# Mutating a nanobody against prephenate dehydratase

The target is a bacterial prephenate dehydratase.

Target sequence: MSSPPAELAQLTAIHTLGPTGTNCEAAARHYAASRGLSVEIVLHRTLEEGMARVLDDPRSALLGCVVYPDLHGLVFPYLDRMVLADQFLFDTFPMLLAAREPGVRPTRVASHPAPRALVPAGVEVVLATSNAAAARSCAAGEVDGCITTRPAAEANGLAILVDHGPVPMGFTIHAHRALARRAA

Starting nanobody, numbered sequentially along the chain: DVQLVESGGGLVQPGGSLRLSCAASGRTFSSYFFGWFRQAPGKAREFVVAIDTEGNTLDAVSLEGRFTISRDNAKNTVYLQINSLRPEDTAVYYCASIYEAFADDIDDDESYQYWGQGTLVTVSS

The predicted pose of the binder on its target:
């Protein structure tokens, strides 16, 4: 549980990992909304690129993710200027098993490689390049089920067979020490 | 931080074959997805093929299976085998990587975190 963000109310930007539509962007927008912050969300190819920008802008912060490789490398080199000012849990996009019709038992399921373990045992997996592509393949009749996200399933008019739910994930807010200090 | 260096590009005849290499430095090679992209003169960069952490591959349907990606985790190297080369395959070829936990849209270059400098393949008759 973090302190109220009054000391962070001066933020004008939050930098994080892109591209648009990712969990880091969603987490940043959630954080800003839940804390009443008026900030621009700036996306980068790596958190290292984002931190370089934050170091040059005292009214910006970096949103990190606890599973980011070598996150400690964004902390220890900058201890004299930066602090971990906040942290929170945010539910990443729910993963669904979906189909064109409710109540079916799919025999061929499209899935992006990362969530494919969610395909039921004994069912053929057809790899897709993205969660959205898996949903489109199912909607087009190329397969009879897919592992996908709720927005992708809804965009393709698919029925939800199993909701595996979101994966809670840890996110961090790294801010300049001067900005993160509490009022005396 | 991951650094990627492509090699093996050059001039080839139509119908020939070429193997490109991508040497990766840094830790956790085995936890990364890798992709090959290409950019022909005056065109947008396009997806060629990708490989996940378990060796499963996905390729661009329009390339008709002529491009095969492989990985050697012991050597921290990714390969692109290009067969039946055509003049339209002339392009700079890029190796790119993304950490498994952040991988989505593996055919979208905006998803990839680290990029090589590219290696030029020229197909001439």
């Amino acid at each position: 549980m973090s302190s109220p963000p009054a000391e962070l109310a001066q933020l004008t930007a939050i930098h994080t990992l892109g591209p648009t539509g990712t969990n880091c962007e969603a987490a940043a927008r959630h954080y800003a909304a839940s804390r009443g912050l008026s900030v621009e969300i700036v996306l980068h190819r790596t958190l290292e690129e984002g931190m370089a920008r934050v170091l040059d802008d005292p009214r910006s912060a970096l949103l990190g993710c606890v599973v980011y490789p070598d996150l400690h490398g964004l902390v220890f080199p900058y201890l004299d200027r930066m602090v971990l000012a906040d942290q929170f849990l945010f539910d990443t996009f729910p993963m669904l098993l979906a189909a064109r019709e409710p109540g079916v038992r799919p025999t061929r399921v499209a899935s992006h490689p990362a969530p494919r373990a969610l395909v039921p045992a004994g069912v053929e997996v057809v790899l897709a390049t993205s969660n959205a592509a898996a949903a489109r393949s199912c909607a087009a009749g190329e397969v009879d089920g897919c592992i996908t996200t709720r927005p992708a399933a809804e965009a393709n008019g698919l029925a939800i067979l199993v909701d595996h739910g979101p994966v809670p994930m840890g996110f961090t807010i790294h801010a300049h020490r001067a900005l993160a200090r509490r009022a005396a | 931080d991951v650094q990627l260096v492509e090699s093996g590009g050059g001039l080839v005849q139509p119908g020939g074959s070429l193997r490109l290499s991508c040497a990766a430095s840094g830790r956790t090679f085995s936890s990364y997805f890798f992709g090959w992209f290409r950019q022909a003169p005056g065109k947008a960069r396009e997806f060629v093929v990708a490989i996940d952490t378990e060796g499963n591959t996905l390729d661009a349907v329009s390339l008709e299976g002529r491009f095969t990606i492989s990985r050697d985790n012991a050597k921290n190297t990714v390969y692109l085998q290009i067969n039946s080369l055509r003049p339209e395959d002339t392009a700079v070829y890029y190796c790119a990587s993304i950490y498994e936990a952040f991988a989505d849209d593996i055919d979208d270059d905006e998803s990839y975190q680290y990029w090589g400098q590219g290696t030029l393949v020229t197909v001439s008759s």

All structures and binding effects here are computed predictions that only experiments could confirm.

## 1. A103V

Binder A103, in the CDR3 loop, only grazes target H112. The mutation to valine is expected to have essentially no effect on affinity, so the starting design remains the baseline, the best design so far.

Valine's extra methyl groups do rest against H112, but a new contact need not bring a net gain.

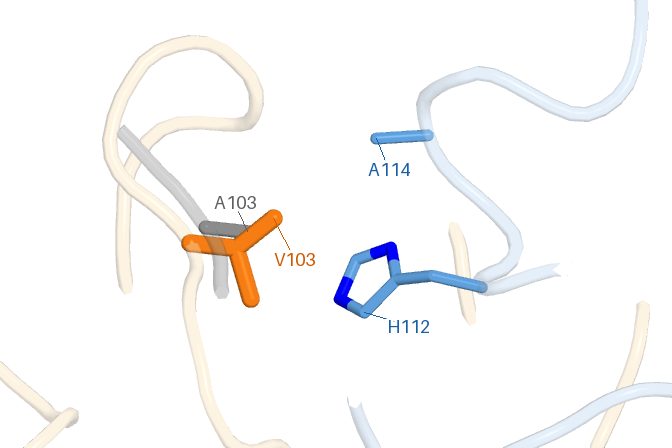
A103V near target H112 and A114, with the old side chain gray, the new one orange and target residues blue. Only one of the repeated predictions is pictured each time, with dashes for its possible hydrogen bonds; only those that persist from model to model count as bonds in the text.

## 2. D104E

Next along CDR3, D104 lightly touches target H112, T129, S130 and N131. Against the baseline, the D104E variant wins on predicted affinity and is carried forward.

E104 makes a backbone-mediated hydrogen bond to target H112. Glutamate keeps the negative charge and adds a methylene, which may let the loop settle into a better position for that bond.

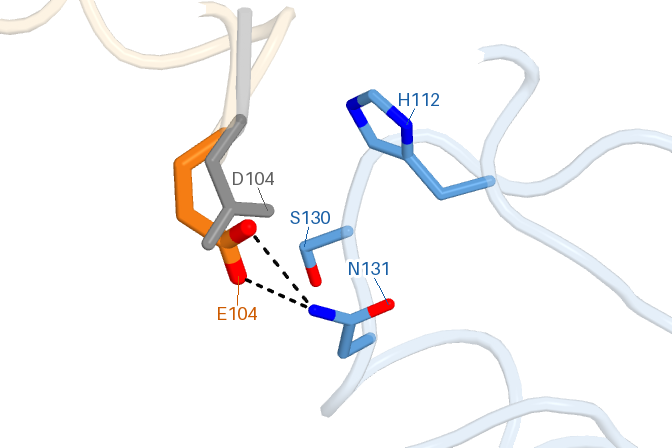
D104E with target H112, S130 and N131.

## 3. D52Q/L58M

In the binder's CDR2, D52 lies against target P113 and forms a salt bridge with R116, while L58 covers target L127, A128 and T129. What D52Q/L58M does to modelled binding is reduce it sharply, and the baseline stays.

No reliable bound structure emerges. Neutral glutamine cannot keep the salt bridge, which is a plausible cause, but its effect cannot be separated from the methionine's.

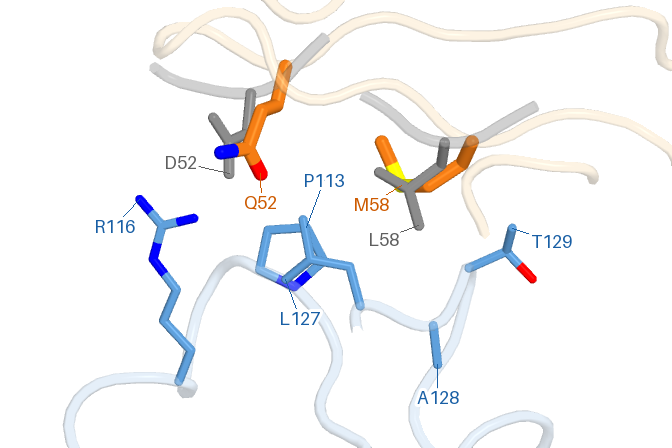
D52Q/L58M with target P113, R116, L127, A128 and T129.

## 4. Q113Y

Binder Q113, in CDR3, brushes target L17, R45, T46 and Y68. The predicted effect of Q113Y on affinity is strongly detrimental, so glutamine stays.

The variant cannot be placed on the target with confidence. A rigid aromatic ring may be too bulky for the space among these residues.

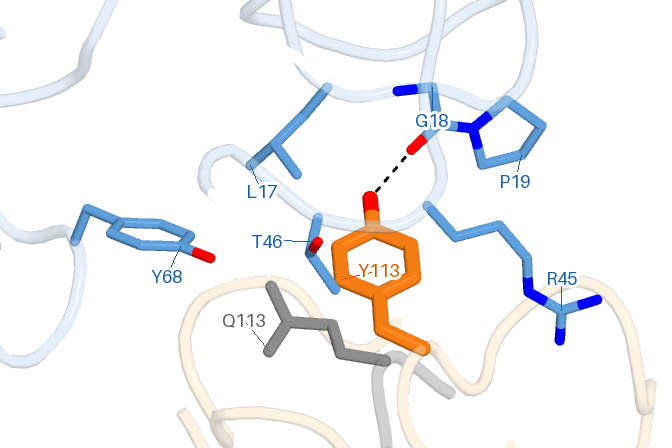
Q113Y with target L17, G18, P19, R45, T46 and Y68.

## 5. Y99G/D107H

In CDR3, Y99 rests on target P69, and D107 both contacts and hydrogen-bonds to target T129. Against the baseline, Y99G/D107H loses heavily on computed affinity and is dropped.

Its binding geometry is uncertain. Glycine removes a ring that suits proline's nonpolar surface and may loosen the loop, while histidine may disrupt the hydrogen bond. Either could explain the loss.

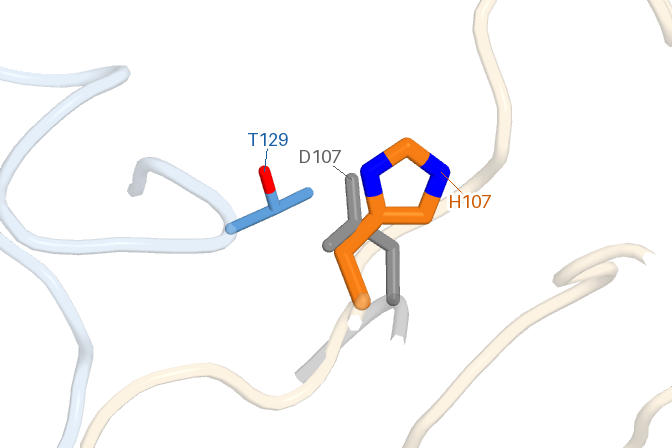
D107H beside target T129.

## 6. N56V/Y114A

N56 in CDR2 lies against target L127, and Y114 in CDR3 against target T46. Relative to the baseline, N56V/Y114A is predicted to reduce binding, so neither mutation is kept.

V56 still reaches L127, whereas A114 has no lasting contact with the target. The missing tyrosine ring is the likelier cause, although the pair does not isolate it.

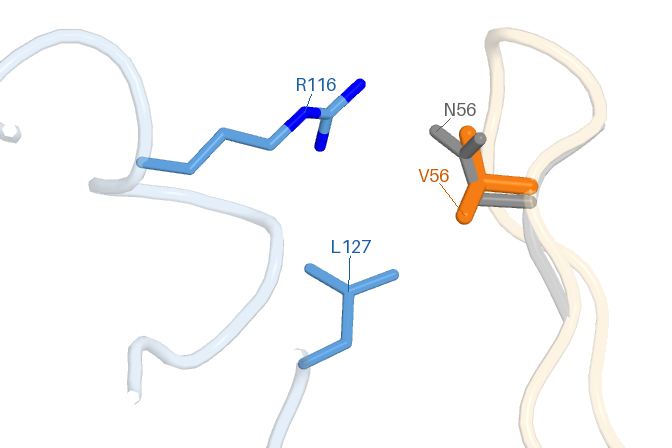
N56V with target R116 and L127.

## 7. Y112L

Binder Y112, in CDR3, makes only glancing contact with target R45. The expected effect of Y112L on affinity is detrimental, and the baseline holds.

L112 gains a backbone hydrogen bond with target R45, but target H112 loses both its hydrogen bond with binder E104 and its packing with I106. The tyrosine may support the loop's shape, so that replacing it disturbs contacts several residues away.

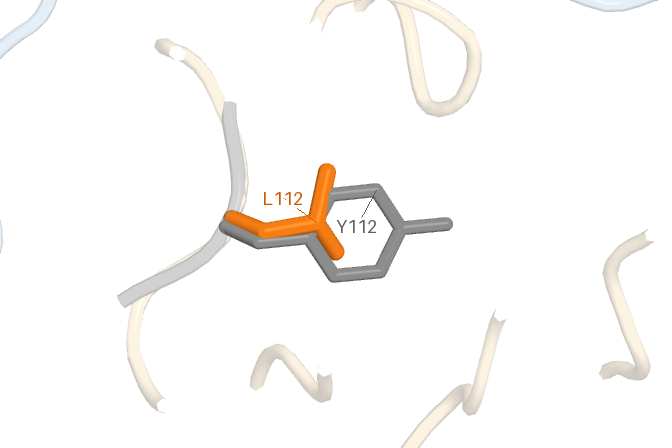
Y112L, with no target residue near enough to be drawn.

## 8. L58M/D107H

Two earlier mutations now come together, replacing binder L58, which covers target L127 to T129, and binder D107, which hydrogen-bonds to T129. Against the baseline, the variant loses by a wide margin on predicted affinity and is discarded.

There is no dependable complex to inspect. Both original residues meet T129, so that patch may be sensitive to side-chain shape, but neither mutation has been tested alone.

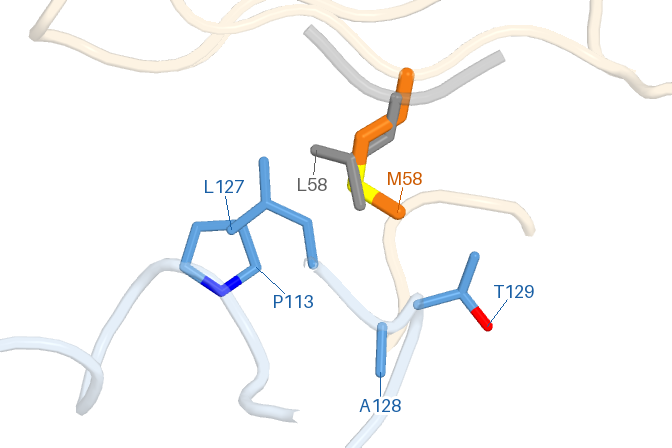
L58M with target P113, L127, A128 and T129.

## 9. I106K/Q113D

In CDR3, I106 nestles against target H112, P113 and T129, and its backbone hydrogen-bonds to that of T129. Binder Q113 skims the patch around target L17 and Y68. I106K/Q113D greatly reduces modelled binding relative to the baseline and is not kept.

No convincing bound arrangement is found. Both mutations bring charge to partly nonpolar surfaces, where the cost of shedding water probably goes unrepaid.

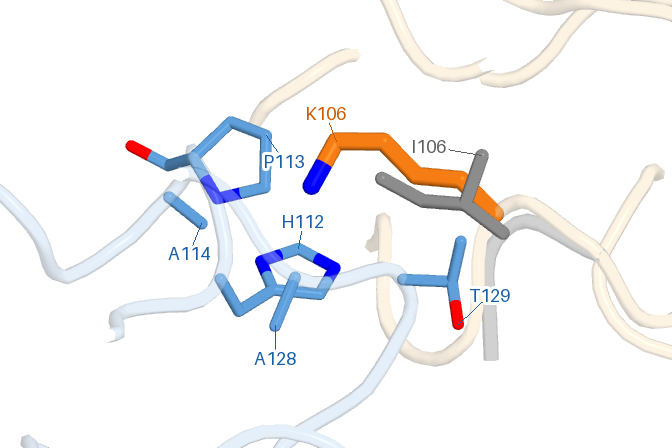
I106K, overlaid on the baseline's pose, with target H112, P113, A114, A128 and T129.

## 10. E110N

E110, in CDR3, has marginal contact with target P19. No appreciable effect on affinity is expected from E110N, and the baseline is unchanged.

N110 touches P19 just as lightly. The negative charge at this peripheral position seems to contribute little.

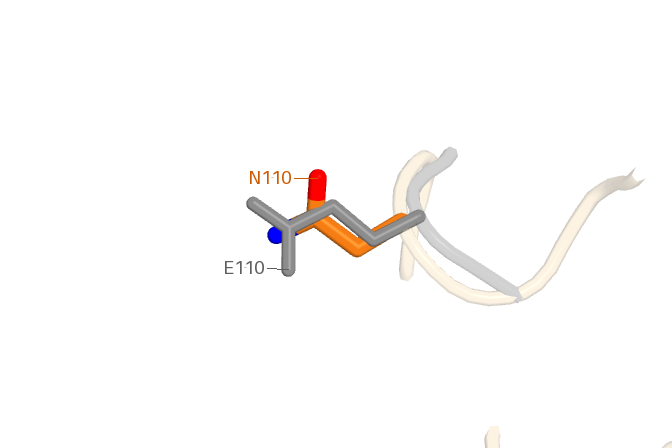
E110N, with no target residue within drawing distance.

## 11. Q113R

Arginine now replaces binder Q113, which sits loosely beside target L17, R45, T46 and Y68. Against the baseline, Q113R loses badly on computed affinity and is set aside.

The new contacts cannot be assigned reliably. Arginine would put a large, positive group near target R45 and the nonpolar L17, so repulsion, crowding or charge burial could be responsible.

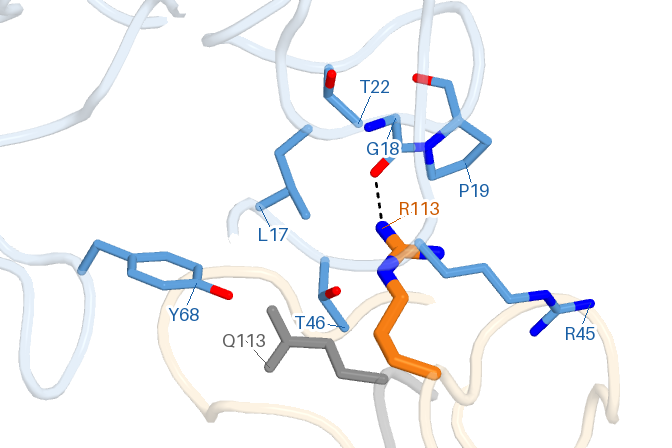
Q113R with target residues including L17, R45, T46 and Y68.

## 12. Y32I/Q113K

Y32, in the binder's CDR1, grazes target P69, while binder Q113 has its light contacts around target L17 and R45. What Y32I/Q113K does to predicted binding is weaken it severely, leaving the baseline in place.

Again the complex is too uncertain to interpret. Lysine echoes the arginine result, suggesting that positive charge suits this position poorly, though Y32I may also contribute.

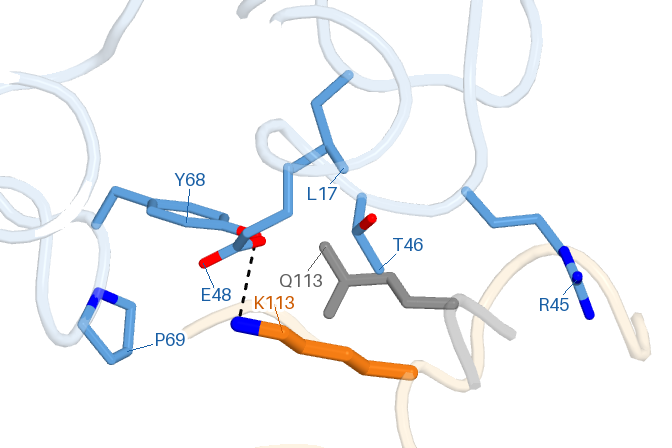
Q113K with target L17, R45, T46, E48, Y68 and P69.

## 13. L58F

Binder L58 rests on target L127, A128 and T129. The predicted effect of L58F on affinity is beneficial, and this variant, which also carries D104E, becomes the baseline.

F58 keeps those contacts and also reaches target P113. Its broad ring probably covers the leucine and proline surface more fully. That appears to outweigh the loss of binder D52's packing on P113 and of E104's hydrogen bond to target H112.

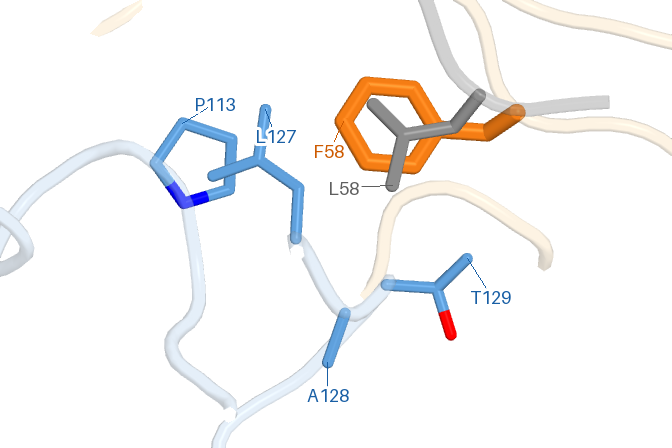
L58F with target P113, L127, A128 and T129.

## 14. Y32M/Q113M

Binder Y32 only just meets target P69, and binder Q113 only brushes target L17, R45, T46 and Y68. Against the baseline, Y32M/Q113M wins on modelled affinity, and both mutations are carried forward.

M32 makes no persistent target contact, but M113 settles against L17 and Y68. Flexible, uncharged and nonpolar, methionine may fit where a ring or a charge does not. It is the likelier contributor, though Y32M could act indirectly.

Elsewhere, binder F33, D52 and E54 gain packing on target H112, P113 and R116, respectively, and binder R45 is no longer close to the like-charged target R45. Binder F58 loses contact with target A128, and binder A103 loses a backbone hydrogen bond to H112.

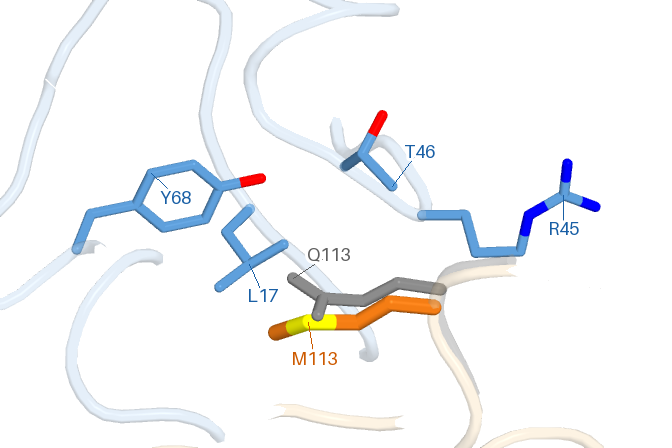
Q113M with target L17, R45, T46 and Y68.

## 15. A103V/D105S

In CDR3, A103 skims target H112 and D105 lies against target S130. Relative to the baseline, A103V/D105S is expected to reduce binding, so it is dropped.

V103 again presses on H112, but S105 scarcely reaches target T129 and S130, and binder F33 loses its H112 contact. Since A103V alone was neutral, suspicion falls on the shorter, uncharged serine, although that earlier test used a different baseline.

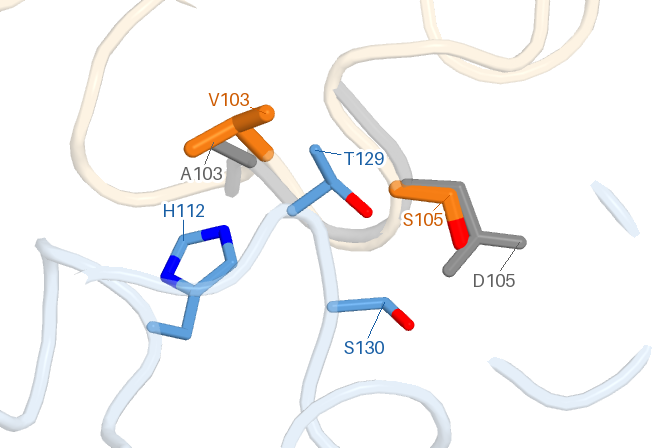
A103V/D105S with target H112, T129 and S130.

## 16. N56L/F58V

In CDR2, N56 contacts target L127, and F58 spans target P113, L127 and T129. The computed effect of N56L/F58V on affinity is detrimental, and the baseline stands.

L56 touches target R116 as well as L127, and binder D107 regains a hydrogen bond to T129. However, V58 falls short of P113, binder F33 leaves target H112, and binder Y114 loses a hydrogen bond to target Y68. Removing the ring is the likelier cause, consistent with L58F, but N56L is not tested separately.

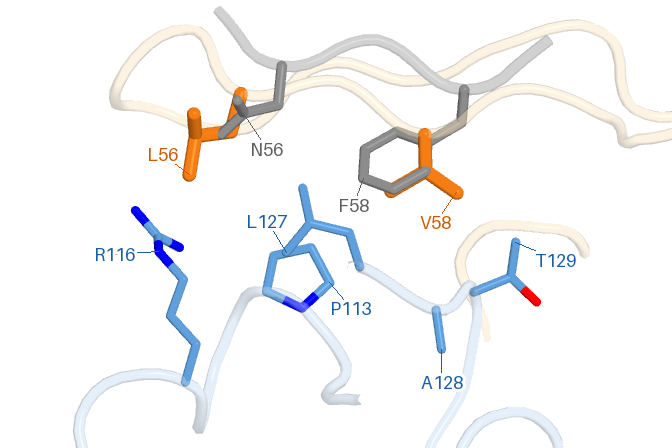
N56L/F58V with target P113, R116, L127, A128 and T129.

## The resulting design and what the target favors

The best design overall is Y32M/L58F/D104E/Q113M. It is predicted to bind far better than the starting nanobody, with moderate confidence in the modelled interface.

Final sequence: DVQLVESGGGLVQPGGSLRLSCAASGRTFSSMFFGWFRQAPGKAREFVVAIDTEGNTFDAVSLEGRFTISRDNAKNTVYLQINSLRPEDTAVYYCASIYEAFAEDIDDDESYMYWGQGTLVTVSS

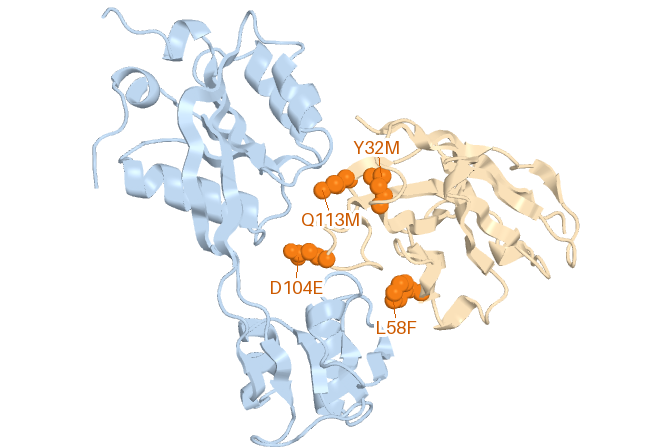
The whole final complex, with the target pale blue, the binder pale orange and the mutated side chains as orange spheres.

The predictions favor nonpolar and aromatic coverage around target L17 and Y68. Binder F102 and M113 contact both, Y99 covers target Y68 and P69, and Y114 rests on target T46 while hydrogen-bonding to E48 and Y68. Around target H112, P113 and L127 to T129, they favor phenylalanine at binder position 58, alongside F33 and the hydrophobic I106. F33 and F102 are never varied, so their importance is inferred from contacts alone.

Acidic binder residues complete the modelled interface. D52 and E54 form salt bridges with target R116, glutamate is preferred to aspartate at 104, and D105 and D107 meet target S130 and T129.

The predictions argue against charge or tyrosine at binder position 113, and against leucine in place of Y112. More tentatively, because the evidence comes from paired mutations, they disfavor shrinking F58, Y99, D105 or Y114, neutralizing D52 or D107, and placing methionine at 58 or lysine at 106.